Q: How does a small helical protein grip a surface where acidic side chains, which favor water, lie among tyrosines and leucines? That is the problem posed by this site on a DUF2750 domain-containing protein from Gammaproteobacteria.

The target sequence is: MRYEPYQDEYAAVPTMTDEELLEYFLYRILETDEIWGLKDGPIWQTRKIGGQTTLPVWPFKRFAEEAAVGEWQHCKPAADSMEYFIYRTLNKLAAQNAMIDIMPRTSGAGCLITPQRLLTILENTMHSGEYTLED

The starting 70-residue minibinder is: SREARRERLRGNPRLRRRMAQIFIRLLRSLLARAGDEETRAGPRNLVVHLLEDDVFTPAEIEAIVAAAES

Backbone model:
Amino acid sequence: MRYEPYQDEYAAVPTMTDEELLEYFLYRILETDEIWGLKDGPIWQTRKIGGQTTLPVWPFKRFAEEAAVGEWQHCKPAADSMEYFIYRTLNKLAAQNAMIDIMPRTSGAGCLITPQRLLTILENTMHSGEYTLED
Amino acid sequence: SREARRERLRGNPRLRRRMAQIFIRLLRSLLARAGDEETRAGPRNLVVHLLEDDVFTPAEIEAIVAAAES
């Protein structure tokens, strides 16, 4: 069963700074254990920002669905678990010298971050709690 | 269900503490940009709503809000 954002979240998100979007994203994925993106068939949809391949991500399916417009209208929402994202997806993005766009806004990017920095943040958040690496 | 996921989070107090820290940073930043009391109500309501949904107690919520406002 998927979580849905509250109306308060819809009202607040457009006003957030990049760092606020990052904090909001971190909270919601720790709760949901789902990191959403868009797929074109089997391929994660990306775009170029400043010449760099960039993967958009959201904490809810509904946010990803609403972003599937214009050039992305053919894409379908899909999600990684937190474990898969941390230990497979981020490593793949790092190898590709790609960036992550956390919660792109209607007219532009959300919080742009490297896979290496996001991995460090997630490991620090999870390691100091009960989280451990799953093999 | 949401309730089942909340039950799992209750069993992880370190993770709950990290989530509270995230909320303190988020709310502090939103309030710093608000500017008057009317515009500050929205950020408070958002954070209180999210914290109640994650089974934080009223005392914990008050502490988080107080920390963000300090």
């Amino acid at each position: 069963m998927r979580y849905e954002p509250y109306q308060d979240e819809y009202a607040a998100v457009p006003t957030m700074t990049d760092e606020e979007l990052l904090e909001y994203f971190l909270y919601r994925i720790l709760e949901t254990d789902e990191i959403w993106g868009l797929k074109d068939g089997p391929i994660w949809q990306t775009r170029k920002i400043g010449g760099q391949t960039t993967l958009p991500v959201w904490p809810f399916k509904r946010f990803a669905e609403e972003a599937a417009v214009g050039e992305w209208q053919h894409c379908k929402p899909a999600a990684d678990s937190m474990e898969y994202f941390i230990y497979r997806t981020l490593n793949k993005l790092a190898a590709q010298n790609a960036m992550i766009d956390i919660m792109p806004r209607t007219s532009g990017a959300g919080c742009l971050i490297t896979p290496q920095r996001l991995l460090t943040i997630l490991e620090n958040t999870m390691h100091s709690g009960e989280y451990t690496l799953e093999d | 269900s949401r309730e089942a996921r909340r039950e799992r989070l209750r069993g992880n107090p370190r993770l709950r503490r990290r989530m509270a820290q995230i909320f303190i940073r988020l709310l502090r930043s939103l309030l710093a940009r608000a500017g008057d009391e009317e515009t500050r109500a929205g950020p408070r309501n958002l954070v209180v709503h999210l914290l109640e949904d994650d089974v934080f107690t009223p005392a914990e919520i008050e502490a988080i809000v107080a920390a963000a406002e300090s």

A: It has to cover nonpolar surface while leaving charged groups with water or a partner. All structures and binding changes here are computed from modelled interfaces, not measured.

Q: Binder Asp54, in helix 3, has no lasting contact with the target. Is the Asp54Ala mutant predicted to bind less or more avidly than the starting design?

A: More avidly. Ala54 rests against target Tyr27, binder Arg8 gains a hydrogen bond to the backbone of target Glu31, and binder Leu26 meets target Glu23. A methyl group probably suits an aromatic ring in acidic surroundings better than a carboxylate does. This mutant becomes the parent sequence, the best so far and the base for further substitutions.

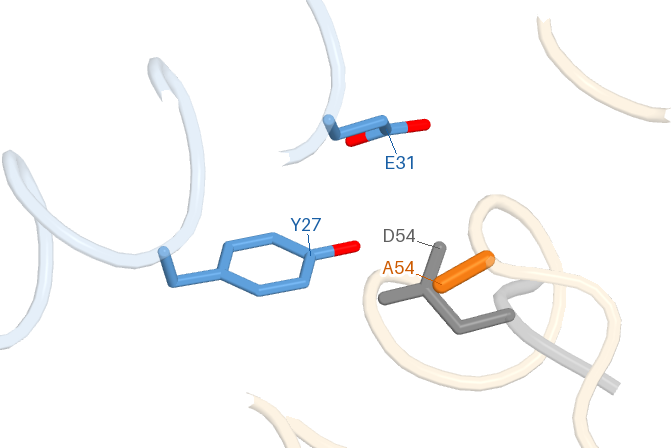
Asp54Ala beside target Tyr27 and Glu31, with the old side chain gray, the new one orange and target residues blue. In every panel, a dashed line is a polar contact in that particular model; the text follows the consensus of the predictions, so the two can differ.

Q: Leu50, in binder helix 3, touches target Glu9, Tyr24 and Tyr27, and its backbone hydrogen-bonds to that Tyr27. How would Leu50Met change the interaction?

A: It likely wouldn't, by the prediction. Methionine keeps those contacts and adds target Arg28, while binder Leu51 meets target Tyr27. A flexible nonpolar chain seems an even trade, so leucine stays.

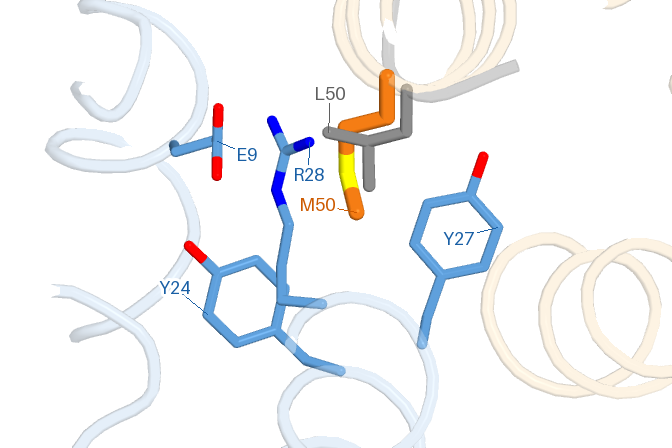
Leu50Met among target Glu9, Tyr24, Tyr27 and Arg28.

Q: What is the expected outcome of replacing that same leucine with tyrosine, Leu50Tyr?

A: Likely much impaired relative to the parent sequence. The mutant cannot be placed reliably on the target, so its contacts are unknown. The rigid, polar-tipped ring may be too large for the space, and leucine remains.

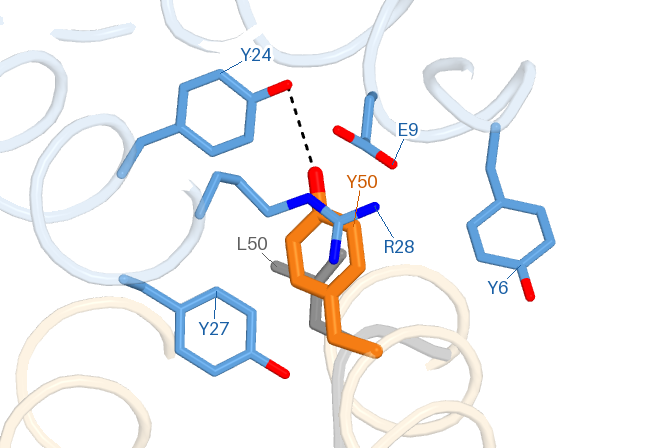
Leu50Tyr with target Tyr6, Glu9, Tyr24, Tyr27 and Arg28.

Q: Arg18, in binder helix 2, lies against target Thr125. Does Arg18Ala leave binding better or worse?

A: Better, in the prediction, and it is carried forward. Ala18 sits against target Gly129. Binder Gln21 hydrogen-bonds to the backbone of target Tyr131, binder Ile22 touches that tyrosine, and binder Arg25 pairs with target Glu19, though some packing against target Glu23 and Tyr27 is lost. A small side chain may let the target's loop settle closer.

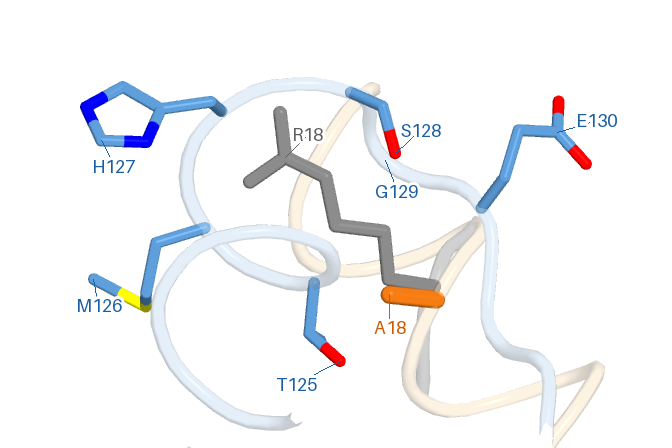
Arg18Ala beside the target stretch from Thr125 to Glu130.

Q: Binder Arg25, in helix 2, forms salt bridges with target Glu19 and Glu23 and touches target Tyr131. Would the Arg25His mutant bind less or more avidly?

A: About equally avidly, as modelled. Histidine keeps the tyrosine contact but loses the salt bridges, which perhaps contribute little because water competes for the charges. The parent sequence keeps arginine.

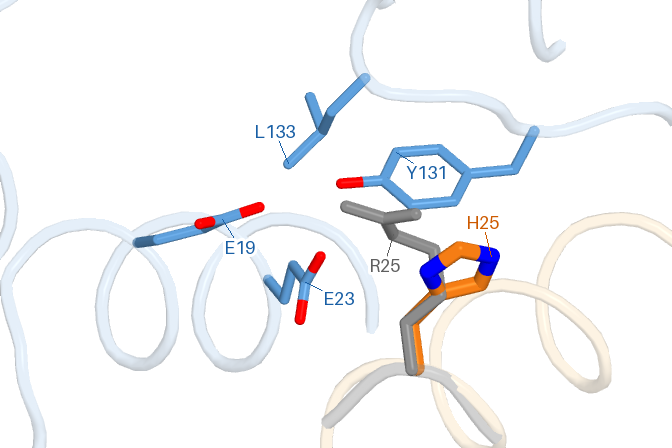
Arg25His with target Glu19, Glu23, Tyr131 and Leu133.

Q: Pro43, in binder helix 3, makes no consistent target contact. How would Pro43Tyr change the interaction?

A: It is predicted to strengthen it. Tyr43 lies against target Ala12 and hydrogen-bonds to target Thr15, while binder Leu50 gains packing with target Tyr24, Tyr27 and Arg28. The ring and hydroxyl apparently reach surface that proline cannot. Tyr43 joins the parent sequence.

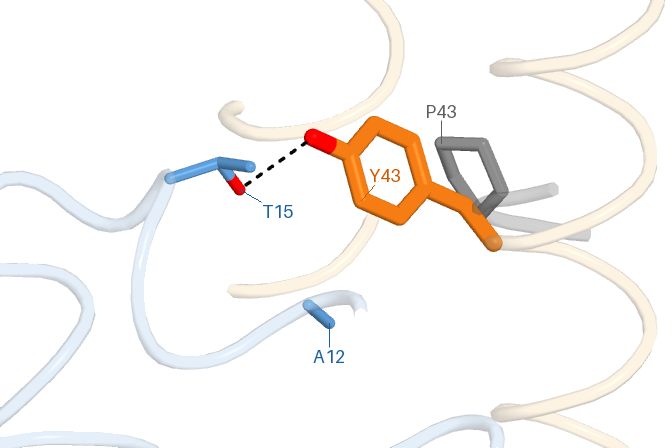
Pro43Tyr next to target Ala12 and Thr15.

Q: Binder Asp53, in helix 3, hydrogen-bonds to target Tyr3 and Tyr6 and forms a salt bridge with target Arg28, but sits near the like charge of target Glu31. What is expected of Asp53Tyr?

A: Binding is likely impaired, so aspartate stays. Tyr53 leans on target Tyr6 and Glu31 without the hydrogen bonds or salt bridge. Those polar links seem worth more than relief from the repulsion.

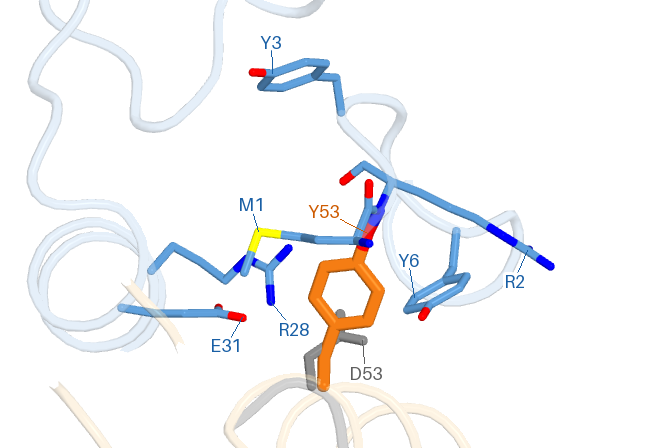
Asp53Tyr among target Tyr3, Tyr6, Arg28 and Glu31.

Q: Arg17, in binder helix 2, hydrogen-bonds to the target backbone at Ser128 and Gly129. Tell me whether Arg17Leu leaves binding better or worse.

A: Neither; predicted binding looks about equal. Leucine only grazes target Gly129, and binder Arg14 loses its contact there. These loop contacts appear dispensable, and the parent sequence is unchanged.

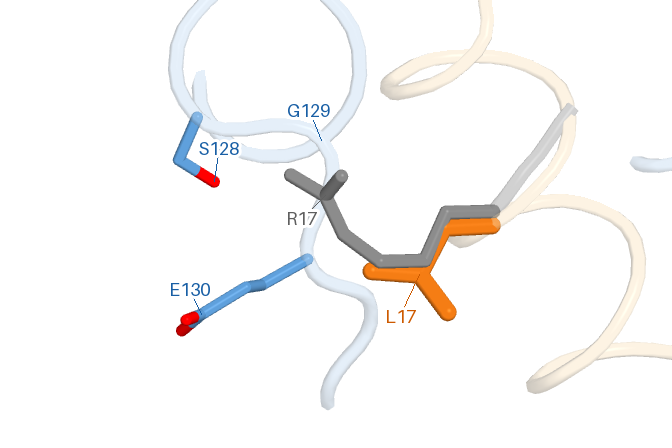
Arg17Leu near target Ser128, Gly129 and Glu130.

Q: Binder Phe23, in helix 2, rests against target Tyr27. Does the Phe23Ala mutant bind less or more avidly than the parent sequence?

A: More avidly, the model predicts, so Ala23 is kept. It still touches target Tyr27, which gains packing from binder Ile22 and a hydrogen bond with the backbone of binder Leu51. Binder Leu26 loses a backbone hydrogen bond to target Glu23, and binder Leu50 leaves target Glu9. The phenyl ring may have crowded the tyrosine, keeping neighbors from closing around it.

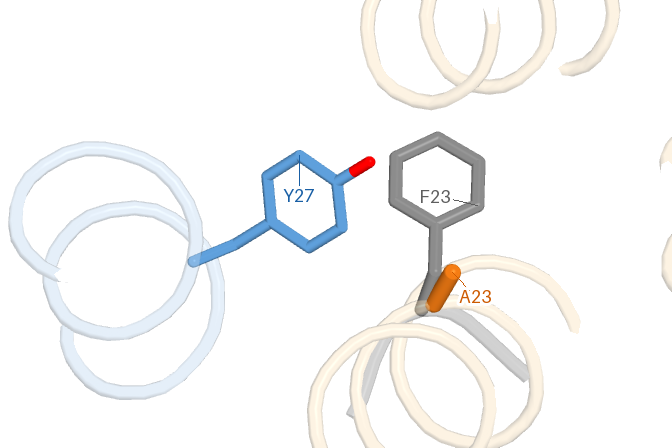
Phe23Ala beside target Tyr27.

Q: Leu26, further along binder helix 2, contacts target Glu20 and Tyr24. How would Leu26Ser change the interaction?

A: It would weaken it, according to the prediction. Serine hydrogen-bonds to target Glu23 but gives up leucine's packing, and binder Arg14 and Tyr43 lose packing too. A small polar group probably cannot make up for the lost nonpolar cover. Leucine is retained.

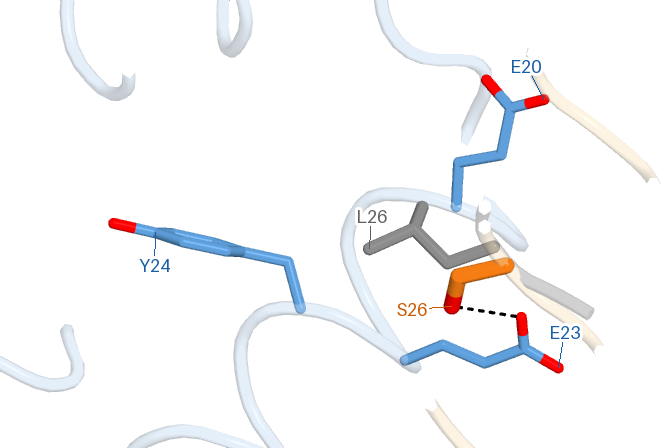
Leu26Ser with target Glu20, Glu23 and Tyr24.

Q: Binder Asp53 now bonds with target Tyr6 and Arg28, still close to target Glu31. Give me the expected outcome of Asp53Thr.

A: Likely impaired, and it is not adopted. Threonine touches target Tyr6 and hydrogen-bonds to target Glu31, but loses the hydrogen bond to that tyrosine and the salt bridge. As with Asp53Tyr, the missing carboxylate is the plausible cause.

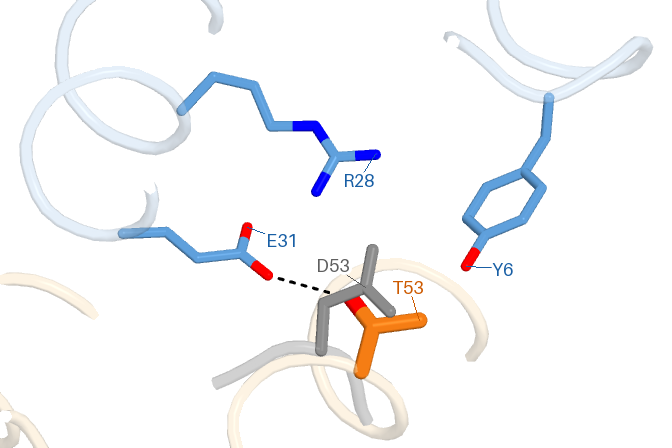
Asp53Thr among target Tyr6, Arg28 and Glu31.

Q: Asn45, in binder helix 3, just brushes target Asp8. Is binding better or worse with Asn45Arg?

A: Neither; computed binding is about the same, so asparagine stays. Arginine lies along target Asp8 and forms a salt bridge with it. The cost of ordering a long, hydrated side chain may cancel the gain.

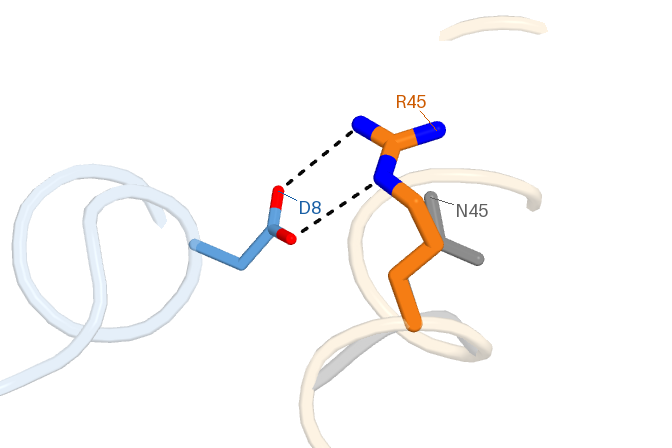
Asn45Arg next to target Asp8.

Q: In the current parent sequence, binder Leu50 nestles against target Tyr24, Tyr27 and Arg28. Would a Leu50Tyr mutant bind less or more avidly in this setting?

A: Far less avidly, by the prediction, and it is set aside. Tyr50 keeps the backbone hydrogen bond to target Tyr27 and touches target Tyr27 and Arg28, but loses target Tyr24. The intervening substitutions apparently have not made room for it.

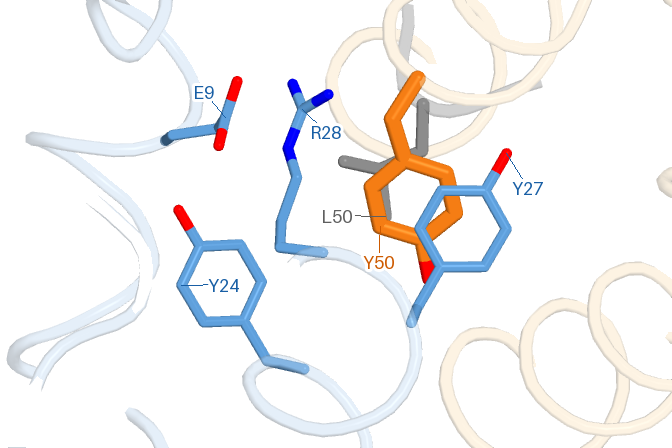
Leu50Tyr with target Glu9, Tyr24, Tyr27 and Arg28.

Q: Binder Arg17 now forms a salt bridge with target Glu130. How would Arg17Ala change the interaction?

A: No real change is predicted. Alanine scarcely reaches target Gly129, and the salt bridge disappears, as does binder Gln21's hydrogen bond to target Glu130. Together with Arg17Leu, this suggests a tolerant position. Arginine remains.

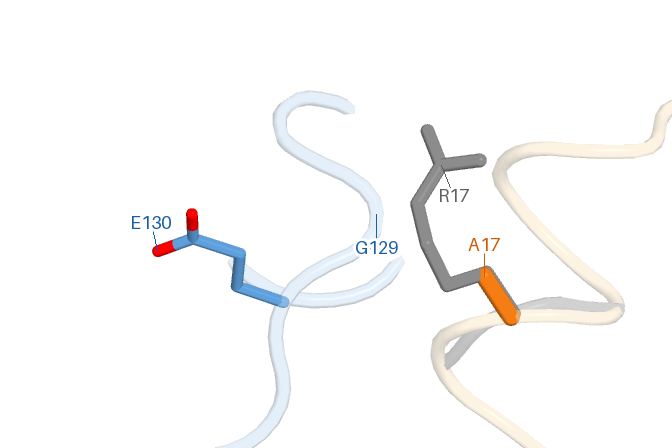
Arg17Ala near target Gly129 and Glu130.

Q: Back at binder Leu50, against target Tyr24, Tyr27 and Arg28, what is the expected outcome of Leu50Phe?

A: Likely impaired, so leucine stays. Phenylalanine keeps those contacts and adds target Glu9, but binder Leu51 loses its backbone hydrogen bond to target Tyr27. Since methionine is tolerated and tyrosine fares far worse, a rigid ring probably fits poorly, with a hydroxyl adding to the cost.

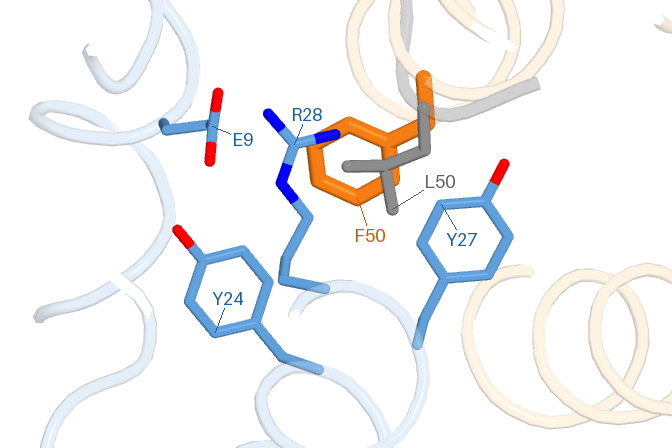
Leu50Phe among target Glu9, Tyr24, Tyr27 and Arg28.

Q: Arg33, in binder helix 2, hydrogen-bonds to the backbone of target Thr15, touches target Thr17 and pairs with target Glu20. Does Arg33Lys leave binding better or worse?

A: Neither; the two look about equal in the model. Lysine loses the Thr17 contact on the target but preserves the hydrogen bond and salt bridge, so either cation seems to serve. The parent sequence stands.

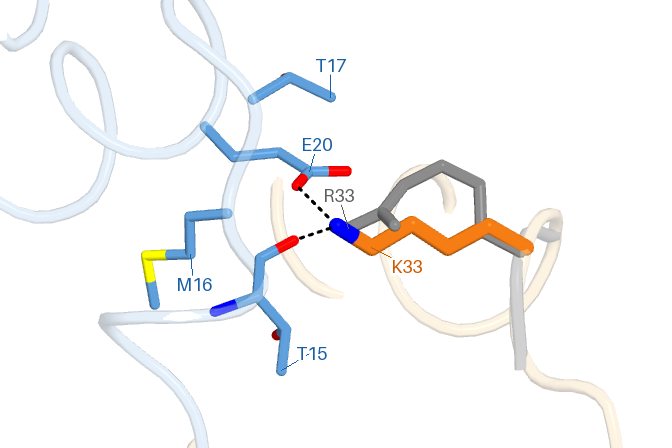
Arg33Lys with target Thr15, Met16, Thr17 and Glu20.

Q: Arg8, in binder helix 1, hydrogen-bonds to the target backbone at Leu30 and Glu31. Would the Arg8Glu mutant bind less or more avidly?

A: About equally avidly, as predicted, and arginine is kept. Glutamate finds no stable partner, but binder Arg5 takes up hydrogen bonds to the same stretch of backbone, which may compensate.

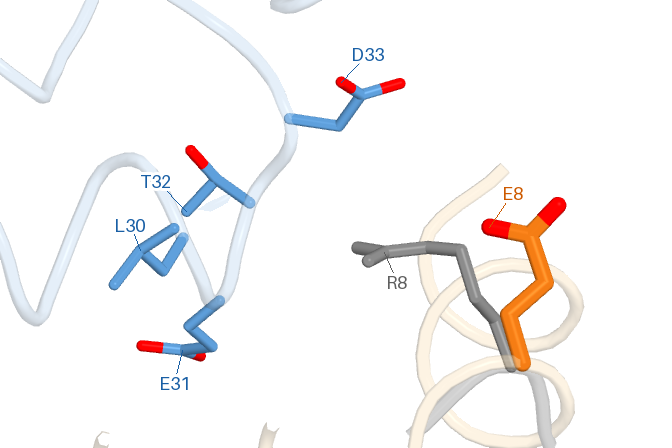
Arg8Glu beside target Leu30, Glu31, Thr32 and Asp33.

Q: Binder Arg5, also in helix 1, lies against target Tyr3, Glu31 and Thr32, forming a salt bridge with the glutamate. How would Arg5Tyr change the interaction?

A: It is expected to weaken it, so arginine stays. Tyrosine still touches target Glu31 and Thr32 but loses the salt bridge and target Tyr3, which binder Arg2 now contacts. A neutral ring probably suits this acidic spot less well.

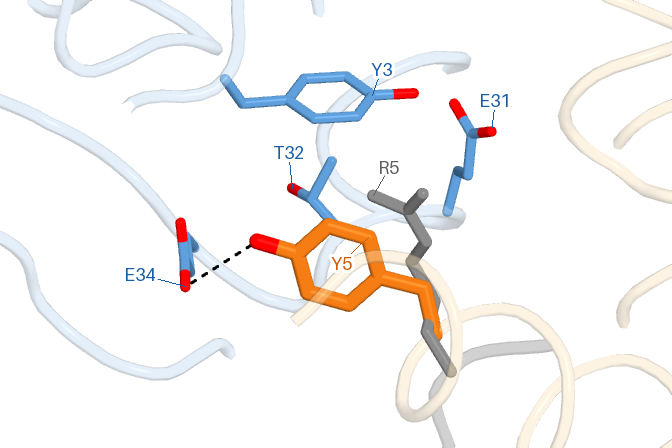
Arg5Tyr with target Tyr3, Glu31, Thr32 and Glu34.

Q: Which sequence ranks best overall?

A: The one carrying Arg18Ala, Phe23Ala, Pro43Tyr and Asp54Ala. It is predicted to bind far better than the starting design, with a confidently modelled interface.

Its sequence is: SREARRERLRGNPRLRRAMAQIAIRLLRSLLARAGDEETRAGYRNLVVHLLEDAVFTPAEIEAIVAAAES

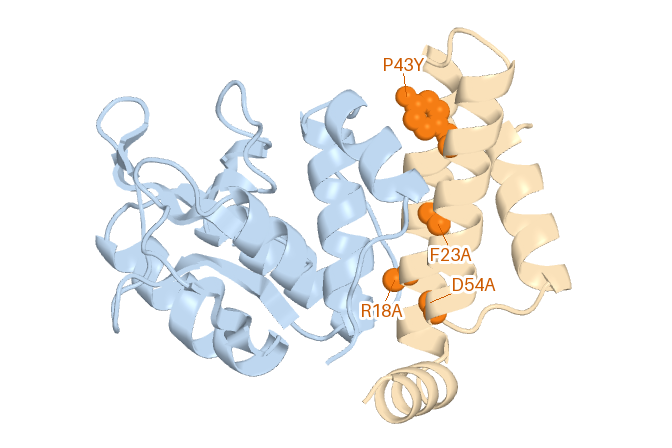
The whole final complex, with the target pale blue, the binder pale orange and side chains that differ from the start as orange spheres.

Q: What does this target want from a binder?

A: The predictions favor a close nonpolar fit around target Tyr24 and Tyr27, supplied by binder helices 2 and 3. On the binder, that means leucine at 26, leucine or methionine at 50, and alanine at 23 and 54. They also favor binder Ala18 against the target loop at Gly129, and binder Tyr43 reaching target Ala12 and Thr15.

Charge appears to matter at particular places: binder Asp53 facing target Arg28 and Tyr6, and binder Arg5 facing target Glu31. Arginine and lysine serve alike at binder position 33, and the charge changes tried at binder positions 8, 17, 25 and 45 make little predicted difference, so an extra salt bridge need not help. The predictions disfavor a binder with aromatic rings at 23 or 50, arginine at 18, serine at 26, aspartate at 54, or the neutral replacements tried at 5 and 53.